# An antibody Fv against a Petrotogaceae anti-sigma factor antagonist

The binder covers a mostly helical surface of an anti-sigma factor antagonist from Petrotogaceae. The helices present small side chains, a hydrophobic patch and lysines, while neighbouring loops add tyrosines and aspartates.

Target sequence: MDFTVDFSEKDSYYLIKVEGEIDAYHSATFKQKVKEKFAEPKFTKFVIDMSAVSYIDSAGLGAVVSLLKEARNLNKELVLAGLQSQVRKIFEMTKLDKIVKIVDTVEEA

Starting Fv: VH: EVTLKESGPALVKPTQTLTLTCTFSGFSLAIPDVLVGWIRQPPGKALEWLANILDEELKYYNPSLKNRLTISKDTSKNQVVLTMTNMDPVDTATYYCARSYGVPADVWGQGTMVTVSS VL: DIQMTQSPSSLSASVGDRVTITCLASEDIGTAVAWYQQKPGKAPKLLIYAARYLYSGVPSRFSGSGSGTDYTLTISSLQPEDFATYYCQQHLGMPFTFGGGTKVEIK

Predicted structure:
Amino acid sequence: MDFTVDFSEKDSYYLIKVEGEIDAYHSATFKQKVKEKFAEPKFTKFVIDMSAVSYIDSAGLGAVVSLLKEARNLNKELVLAGLQSQVRKIFEMTKLDKIVKIVDTVEEA
Amino acid sequence: EVTLKESGPALVKPTQTLTLTCTFSGFSLAIPDVLVGWIRQPPGKALEWLANILDEELKYYNPSLKNRLTISKDTSKNQVVLTMTNMDPVDTATYYCARSYGVPADVWGQGTMVTVSS
Amino acid sequence: DIQMTQSPSSLSASVGDRVTITCLASEDIGTAVAWYQQKPGKAPKLLIYAARYLYSGVPSRFSGSGSGTDYTLTISSLQPEDFATYYCQQHLGMPFTFGGGTKVEIK
Repeated sequence: MDFTVDFSEKDSYYLIKVEGEIDAYHSATFKQKVKEKFAEPKFTKFVIDMSAVSYIDSAGLGAVVSLLKEARNLNKELVLAGLQSQVRKIFEMTKLDKIVKIVDTVEEA
Repeated sequence: EVTLKESGPALVKPTQTLTLTCTFSGFSLAIPDVLVGWIRQPPGKALEWLANILDEELKYYNPSLKNRLTISKDTSKNQVVLTMTNMDPVDTATYYCARSYGVPADVWGQGTMVTVSS
Repeated sequence: DIQMTQSPSSLSASVGDRVTITCLASEDIGTAVAWYQQKPGKAPKLLIYAARYLYSGVPSRFSGSGSGTDYTLTISSLQPEDFATYYCQQHLGMPFTFGGGTKVEIK
């Protein structure tokens, strides 16, 4: 399955669209590609569209924690949007849903 | 080279509290996506996960033991500490610490044998 | 808890044999399975992660497969140093859980 990370600029935030599996194999690439966009100067809000993310494991969750901590250190806001039900269950099981902002759709970010 | 070393008492009496320390060399625990875990293995038995810590807000315990376990991380000392209360002879085991960074449990300590007896 | 049921609990094999070890997850965990090798008196060593990827330095005779709930570790041609106990572990979420182990013995 192809893993992709696409960046775009919206009216008031940056959008990062992720597709595929955020697992132990892809987690370093996911982390690196999102982290490098934190240097973008126009907006402080970053929305990760996860609607095409079918799977995440503990390595992927670790990458999300790393990105959240880096965003906080840079005074940036990180929001996750569109989690599929199976992915959302993993966030709830590990209590990451209590630490990172999650919304149902990109429009609600 | 990344190494982990478990330290703590080799002998504990029933009802006492066990404190084990995992010390990292060659790698910083300040990195936020380093998952550190404690695993035990009774003599001749299977591995049993005890606890994991990612940071002070994200700690995970084996549900059958969670009332007895406390895990904490001290990044300034590059250490993770496990405390297990009310020890019993059935808790006699080798205790390992392990690191998961990008991949599951890729570096393990050598283990420390803890015997619980009168 | 995600339970991992490993089979067989032990097996006997000769050098050169193809060995297959199976692990079943109590629910769909995708590809989030790791395999470890443990020799007596030593800590486990990571062999395979994400069901099929070899960890650095692991010989290519080891391979992993599976998705969903059924996972397999295969040793294509057993070597003398491969007589050990093998464990599967789910790494979908925390808490991690291990299978019961498979002891691979000579003959």

Structures and outcomes alike are computed, so every statement about binding is a prediction, not a measurement. Binder residues carry H: for the heavy chain or L: for the light chain, and target residues have no prefix. Numbering is sequential along each chain, not an antibody scheme.

At the start, the heavy chain lies against target Lys31, Val65, Ser66, Lys69 and the stretch from Thr94 to Ile99. The light chain mainly covers Ala24, Tyr25, Tyr55, Asp57 and Ser58. Each variant is made from and compared with the parent, the best design so far.

## 1. L:His91

Swapping L:histidine 91 to tyrosine makes the modelled interaction stronger. In CDR-L3, the histidine hydrogen-bonds to Asp57. The tyrosine instead rests against Asp57 and Ala24 while keeping the backbone hydrogen bonds to Ser58, and L:Ala32 also meets Asp57. The broader packing probably outweighs the lost bond. This variant becomes the parent.

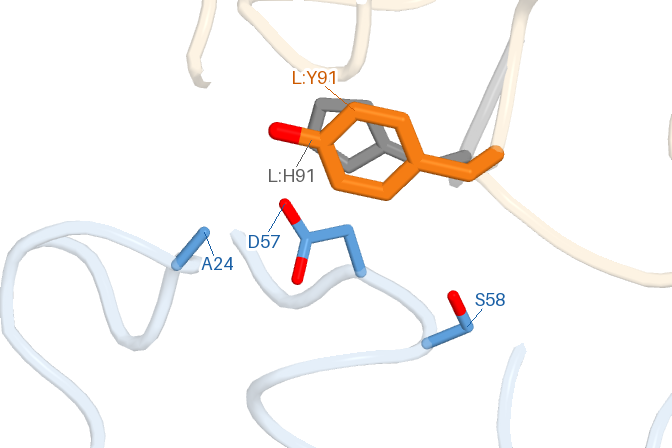
L:histidine 91 to tyrosine beside Ala24, Asp57 and Ser58, with the old side chain gray, the new one orange and target residues blue. These views use one predicted model apiece and draw its polar contacts as dashes; the text follows the consensus of the predictions, so the two can differ.

## 2. H:Gly102 and L:Tyr91

With H:glycine 102 to proline and L:tyrosine 91 to methionine, predicted affinity falls sharply. In the parent, the CDR-H3 glycine grazes Ala24, Ser27 and Ala59, and the tyrosine lies against Ala24 and Asp57. The variant has no reliable bound arrangement. Proline may distort its loop and methionine may replace the ring poorly, but the effects cannot be separated.

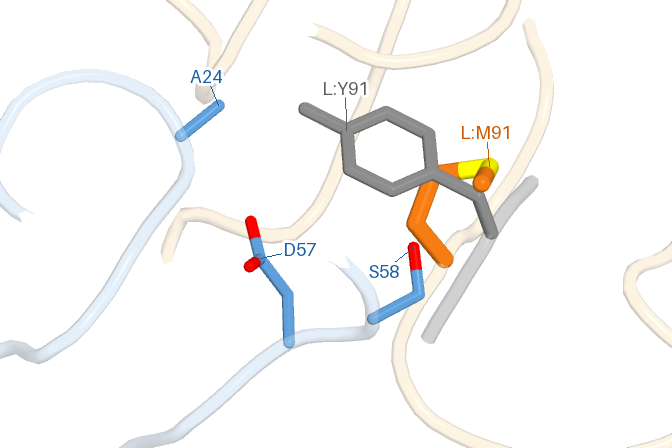
L:tyrosine 91 to methionine, with target Ala24, Asp57 and Ser58.

## 3. H:Pro32

The swap of H:proline 32 to valine scores far below the parent. Either residue at this CDR-H1 position sits against Ser66 and Lys69, although neighbouring H:Asp33 now loses touch with Gly62. That small change hardly explains so large a drop. The proline ring may hold the loop in a shape that suits the helix.

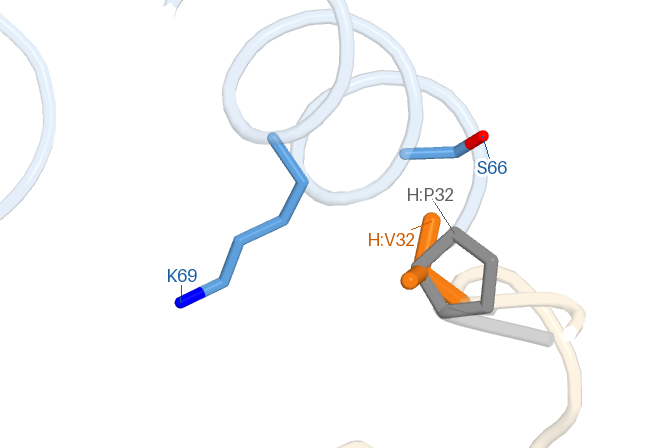
H:proline 32 to valine, with target Ser66 and Lys69.

## 4. H:Tyr60

Changing H:tyrosine 60 to asparagine makes the modelled interaction much weaker. This CDR-H2 tyrosine leans on Thr94 and hydrogen-bonds to its backbone, and without it the Fv cannot be placed with confidence. Asparagine can form hydrogen bonds too, but it is probably too short to reach the same partner and offers little packing surface.

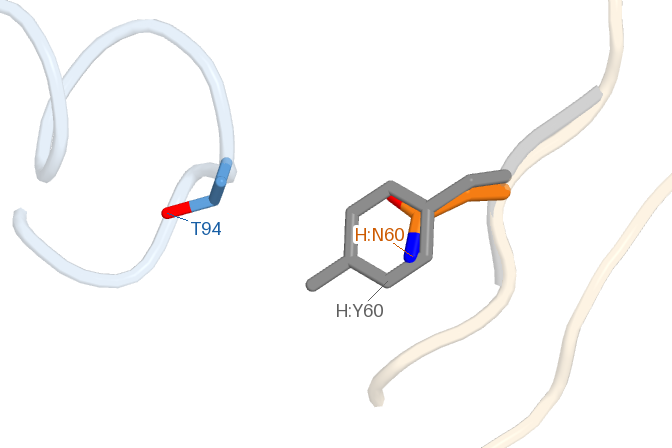
H:tyrosine 60 to asparagine near target Thr94, with the variant laid onto the parent's pose.

## 5. H:Leu54

When the swap is H:leucine 54 to alanine, predicted affinity falls steeply. The leucine, in CDR-H2, makes a hydrophobic contact with Val65, whereas the variant settles into no dependable pose. A methyl group likely leaves a gap where the longer side chain meets the helix.

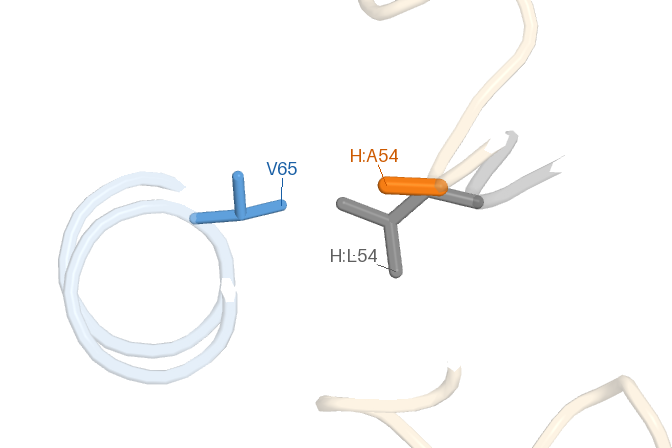
H:leucine 54 to alanine, with target Val65.

## 6. L:Tyr53

The variant carrying L:tyrosine 53 to glutamate scores far below the parent. The CDR-L2 tyrosine lies against target Tyr25, and the glutamate version yields no trustworthy complex. A flexible, charged side chain is presumably a poor substitute for a flat ring beside an aromatic partner.

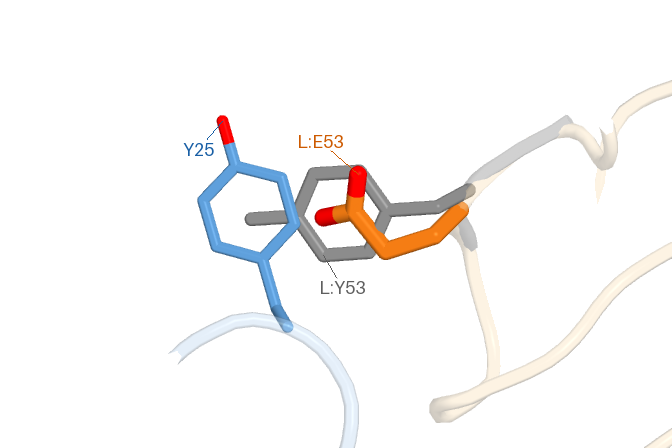
L:tyrosine 53 to glutamate near target Tyr25, with the variant laid onto the parent's pose.

## 7. L:Tyr53 and L:Leu92

Together, L:tyrosine 53 to asparagine and L:leucine 92 to lysine leave the modelled interaction far weaker. The parent's CDR-L3 leucine nestles among Tyr55, Asp57 and Ile90, and its backbone bonds to that of Ser58. The variant's placement is uncertain. Losing the ring at Tyr25, bringing a charge near Ile90, or both could be responsible.

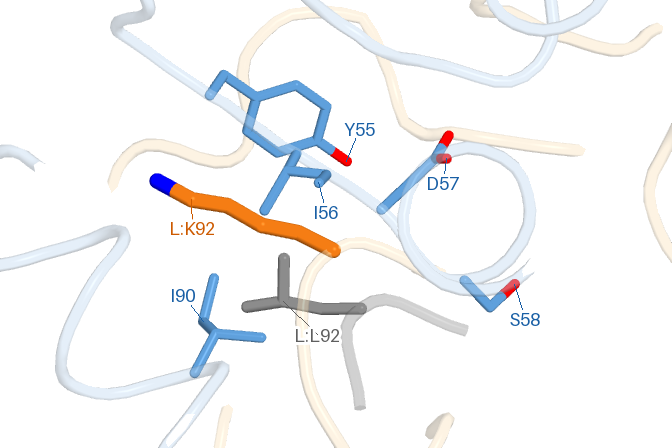
L:leucine 92 to lysine, with target Tyr55, Ile56, Asp57, Ser58 and Ile90.

## 8. H:Leu58 and L:Thr31

This variant pairs H:leucine 58 to methionine with L:threonine 31 to methionine, and predicted affinity falls a long way. In the parent, the CDR-H2 leucine touches Val65 and Ile99, while the CDR-L1 threonine hydrogen-bonds through its backbone to Tyr55. No convincing pose emerges. Flexible methionines may fit less snugly than the branched originals, but neither swap can be blamed alone.

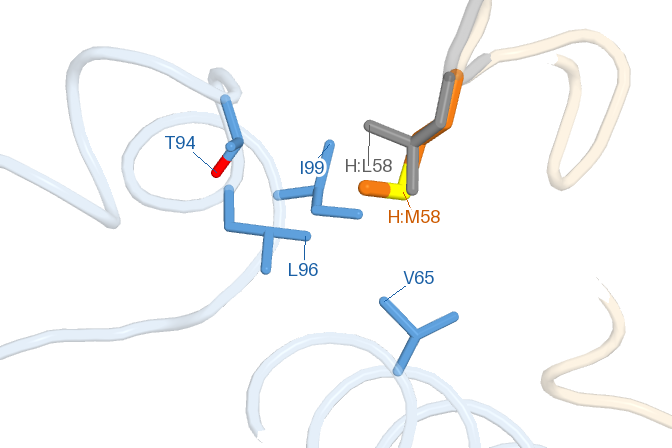
H:leucine 58 to methionine near target Val65, Thr94, Leu96 and Ile99, with the variant laid onto the parent's pose.

## 9. L:Tyr53

With L:tyrosine 53 to arginine, the modelled interaction gets much weaker. Arginine still reaches Tyr25, but other contacts disappear: the backbone bonds from L:Thr31 to Tyr55 and from L:Tyr91 to the Ser58 side chain, and the packing of L:Ala32 against Asp57. A neutral ring here may help seat the light chain, which merely touching Tyr25 does not ensure.

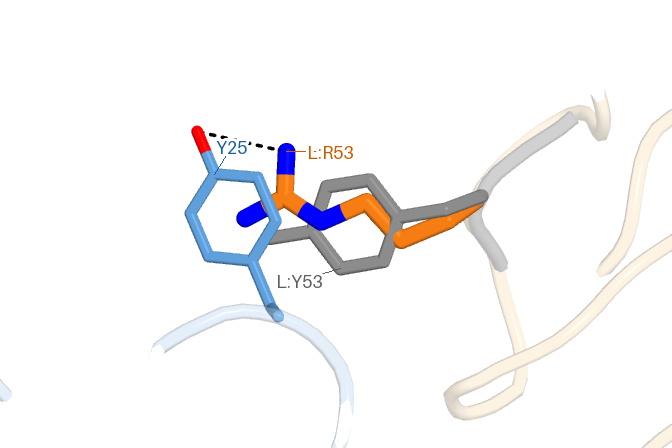
L:tyrosine 53 to arginine, with target Tyr25.

## 10. H:Gly102 and L:Met94

After H:glycine 102 to aspartate and L:methionine 94 to phenylalanine, predicted affinity rises. Where glycine only skims the target, aspartate meets Ala28 and forms a salt bridge with Lys31. In CDR-L3, phenylalanine rests on Thr94, whereas the parent's methionine just brushes Met93. Either change could help, and this variant does not separate them. Both swaps pass into the new parent.

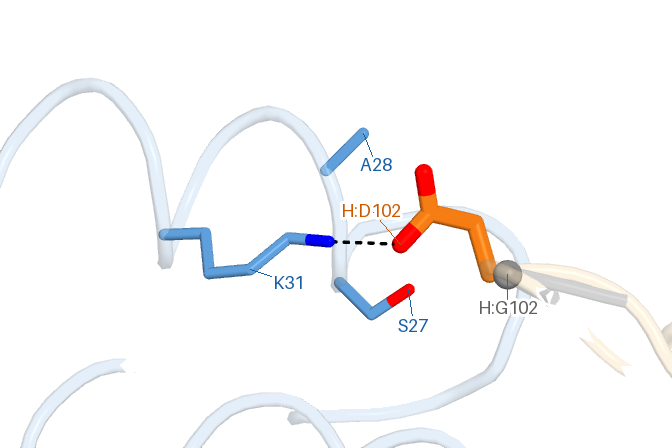
H:glycine 102 to aspartate, with target Ser27, Ala28 and Lys31.

## 11. L:Tyr53

The swap of L:tyrosine 53 to phenylalanine scores about level with the parent. Both rings lie against Tyr25, so the hydroxyl appears dispensable. Set beside the glutamate and arginine results, this points to the aromatic ring as the useful feature. The parent keeps its tyrosine.

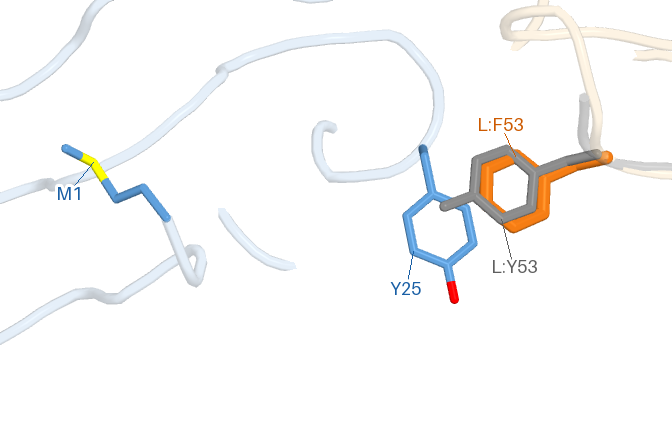
L:tyrosine 53 to phenylalanine, with target Met1 and Tyr25.

## 12. H:Asp33

Changing H:aspartate 33 to arginine makes predicted affinity fall sharply. The CDR-H1 aspartate forms a salt bridge with Lys31 and fits against Gly62 and Ser66. With arginine, the binding arrangement is unresolved. The reversed charge probably repels Lys31, and the longer side chain may also crowd the helix.

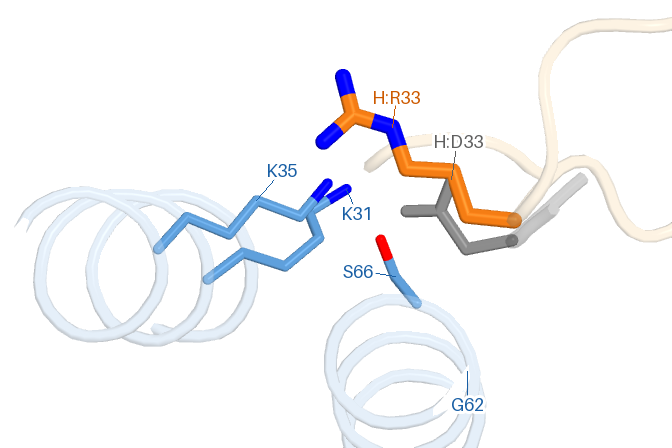
H:aspartate 33 to arginine near target Lys31, Lys35, Gly62 and Ser66, with the variant laid onto the parent's pose.

## 13. H:Asp55 and H:Val103

Combining H:aspartate 55 to tyrosine with H:valine 103 to aspartate makes the modelled interaction far weaker. In CDR-H2, tyrosine trades a salt bridge with Lys69 for packing against Val65 and Lys69. In CDR-H3, valine's faint touch on Ala24 gives way to no lasting contact, and H:Asp102 loses Ala28. The missing salt bridge or the adjacent acids in CDR-H3 could each contribute.

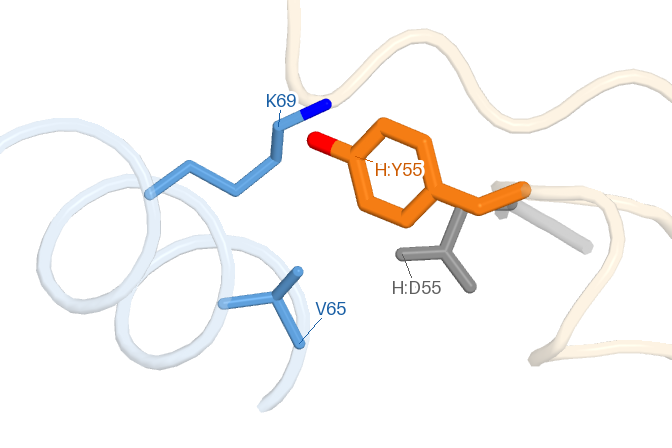
H:aspartate 55 to tyrosine, with target Val65 and Lys69.

## 14. L:Pro95

The variant with L:proline 95 to valine scores above the parent. Neither residue at this CDR-L3 position holds a contact with the target, so the effect is probably indirect, perhaps through a shift in the loop. L:Phe94 gains Leu61 and H:Leu58 gains Leu96. Meanwhile, L:Thr31 loses a hydrogen bond to Asp23, L:Ala32 leaves Asp57 and L:Phe96 leaves Ser58. The added hydrophobic packing may outweigh those losses. This variant is now the parent.

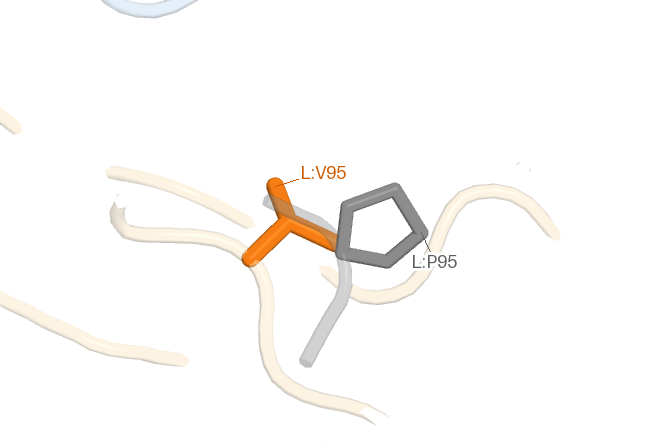
L:proline 95 to valine, with no target residue close enough to be drawn.

## 15. H:Asp55

Swapping H:aspartate 55 to glutamate leaves predicted affinity essentially unchanged. The salt bridge with Lys69 survives, and the longer side chain also lies along that lysine. The charge seems to matter more here than the exact reach. Aspartate stays in the parent.

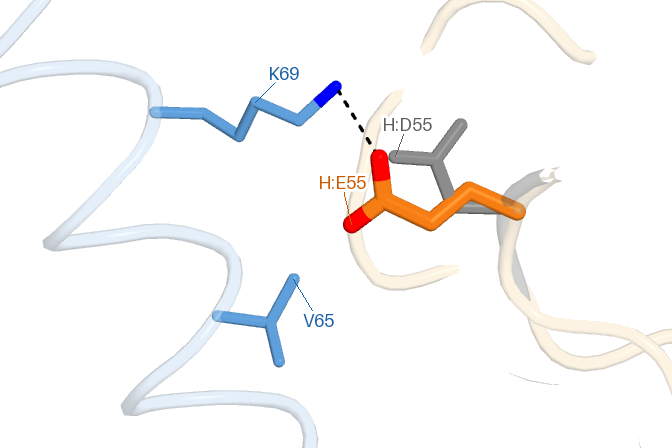
H:aspartate 55 to glutamate, with target Val65 and Lys69.

## 16. L:Gly93

With L:glycine 93 to leucine, the modelled interaction holds about steady. The CDR-L3 glycine scarcely reaches Ser58, Met93 and Thr94, while leucine settles against Ile90, Met93 and Thr94. The contacts do not explain why this brings no gain, though a cost in backbone strain is possible. The swap is not kept.

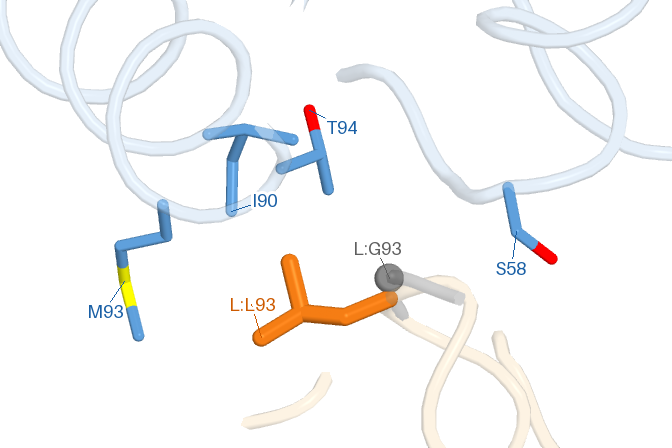
L:glycine 93 to leucine, with target Ser58, Ile90, Met93 and Thr94.

## 17. H:Asp102

Reverting H:aspartate 102 to glycine scores about the same as the parent. The Ala28 contact and this residue's salt bridge with Lys31 vanish, leaving glancing touches on Ala24, Ser27 and Ala59. H:Asp33 may already satisfy the lysine. This suggests that L:Phe94 drives the gain in variant 10, although the parent has since acquired L:Val95. Aspartate is retained.

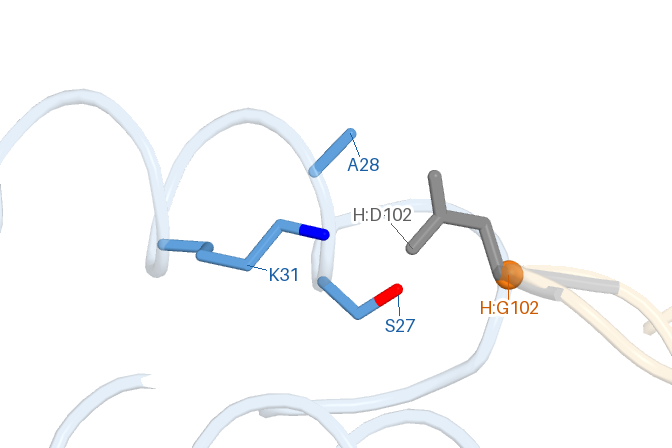
H:aspartate 102 to glycine, with target Ser27, Ala28 and Lys31.

## 18. H:Glu57

After H:glutamate 57 to tyrosine, predicted affinity stays roughly where it is. The CDR-H2 glutamate only grazes Ile99, and tyrosine finds no consistent partner. The position probably lies at the rim of the interface, where quite different side chains are tolerated. The parent is unchanged.

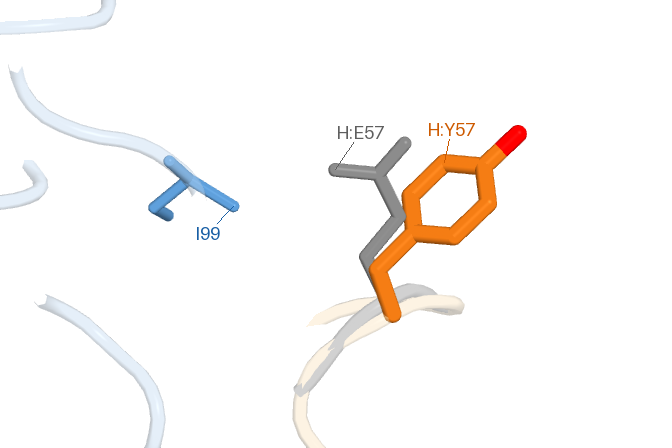
H:glutamate 57 to tyrosine, with target Ile99.

## The final design

The best design is variant 14, with predicted affinity far above the start and a confidently modelled interface. It carries L:histidine 91 to tyrosine, L:methionine 94 to phenylalanine, L:proline 95 to valine and H:glycine 102 to aspartate.

Final Fv: VH: EVTLKESGPALVKPTQTLTLTCTFSGFSLAIPDVLVGWIRQPPGKALEWLANILDEELKYYNPSLKNRLTISKDTSKNQVVLTMTNMDPVDTATYYCARSYDVPADVWGQGTMVTVSS VL: DIQMTQSPSSLSASVGDRVTITCLASEDIGTAVAWYQQKPGKAPKLLIYAARYLYSGVPSRFSGSGSGTDYTLTISSLQPEDFATYYCQQYLGFVFTFGGGTKVEIK

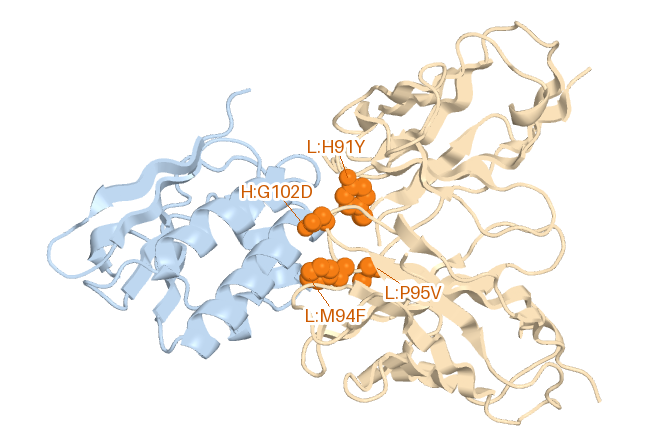
The whole final complex, with the target pale blue, the binder pale orange and side chains that differ from the start as orange spheres.

## What this target wants from a binder

The predictions favor a CDR-L3 that bonds to Ser58 through its backbone and surrounds that anchor with aromatic or hydrophobic side chains: L:Tyr91 against Ala24 and Asp57, L:Leu92 against Tyr55 and Ile90, and L:Phe94 against Leu61 and Thr94. L:Val95 is preferred to proline, apparently for loop shape. CDR-L1 adds backbone bonds to Tyr55, and target Tyr25 is best met by a ring, either L:Tyr53 or L:Phe53.

On the heavy chain, they favor acids opposite the lysines, with H:Asp33 at Lys31 and H:Asp55 or H:Glu55 at Lys69. H:Leu54 and H:Leu58 cover the hydrophobic patch around Val65, H:Tyr60 reaches the Thr94 backbone, and H:Pro32 sits against Ser66 and Lys69. The cases for L:Leu92, H:Leu58 and the charge of H:Asp55 are less certain, since each is removed only alongside another swap.

The predictions argue against shortening H:Leu54 or H:Tyr60, reversing the charge of H:Asp33, exchanging H:Pro32 for valine, or replacing L:Tyr53 with a charged residue. Extra contacts from L:Leu93 or H:Asp102 bring no clear predicted gain, so preserving the anchors appears to matter more than adding contacts wherever there is room.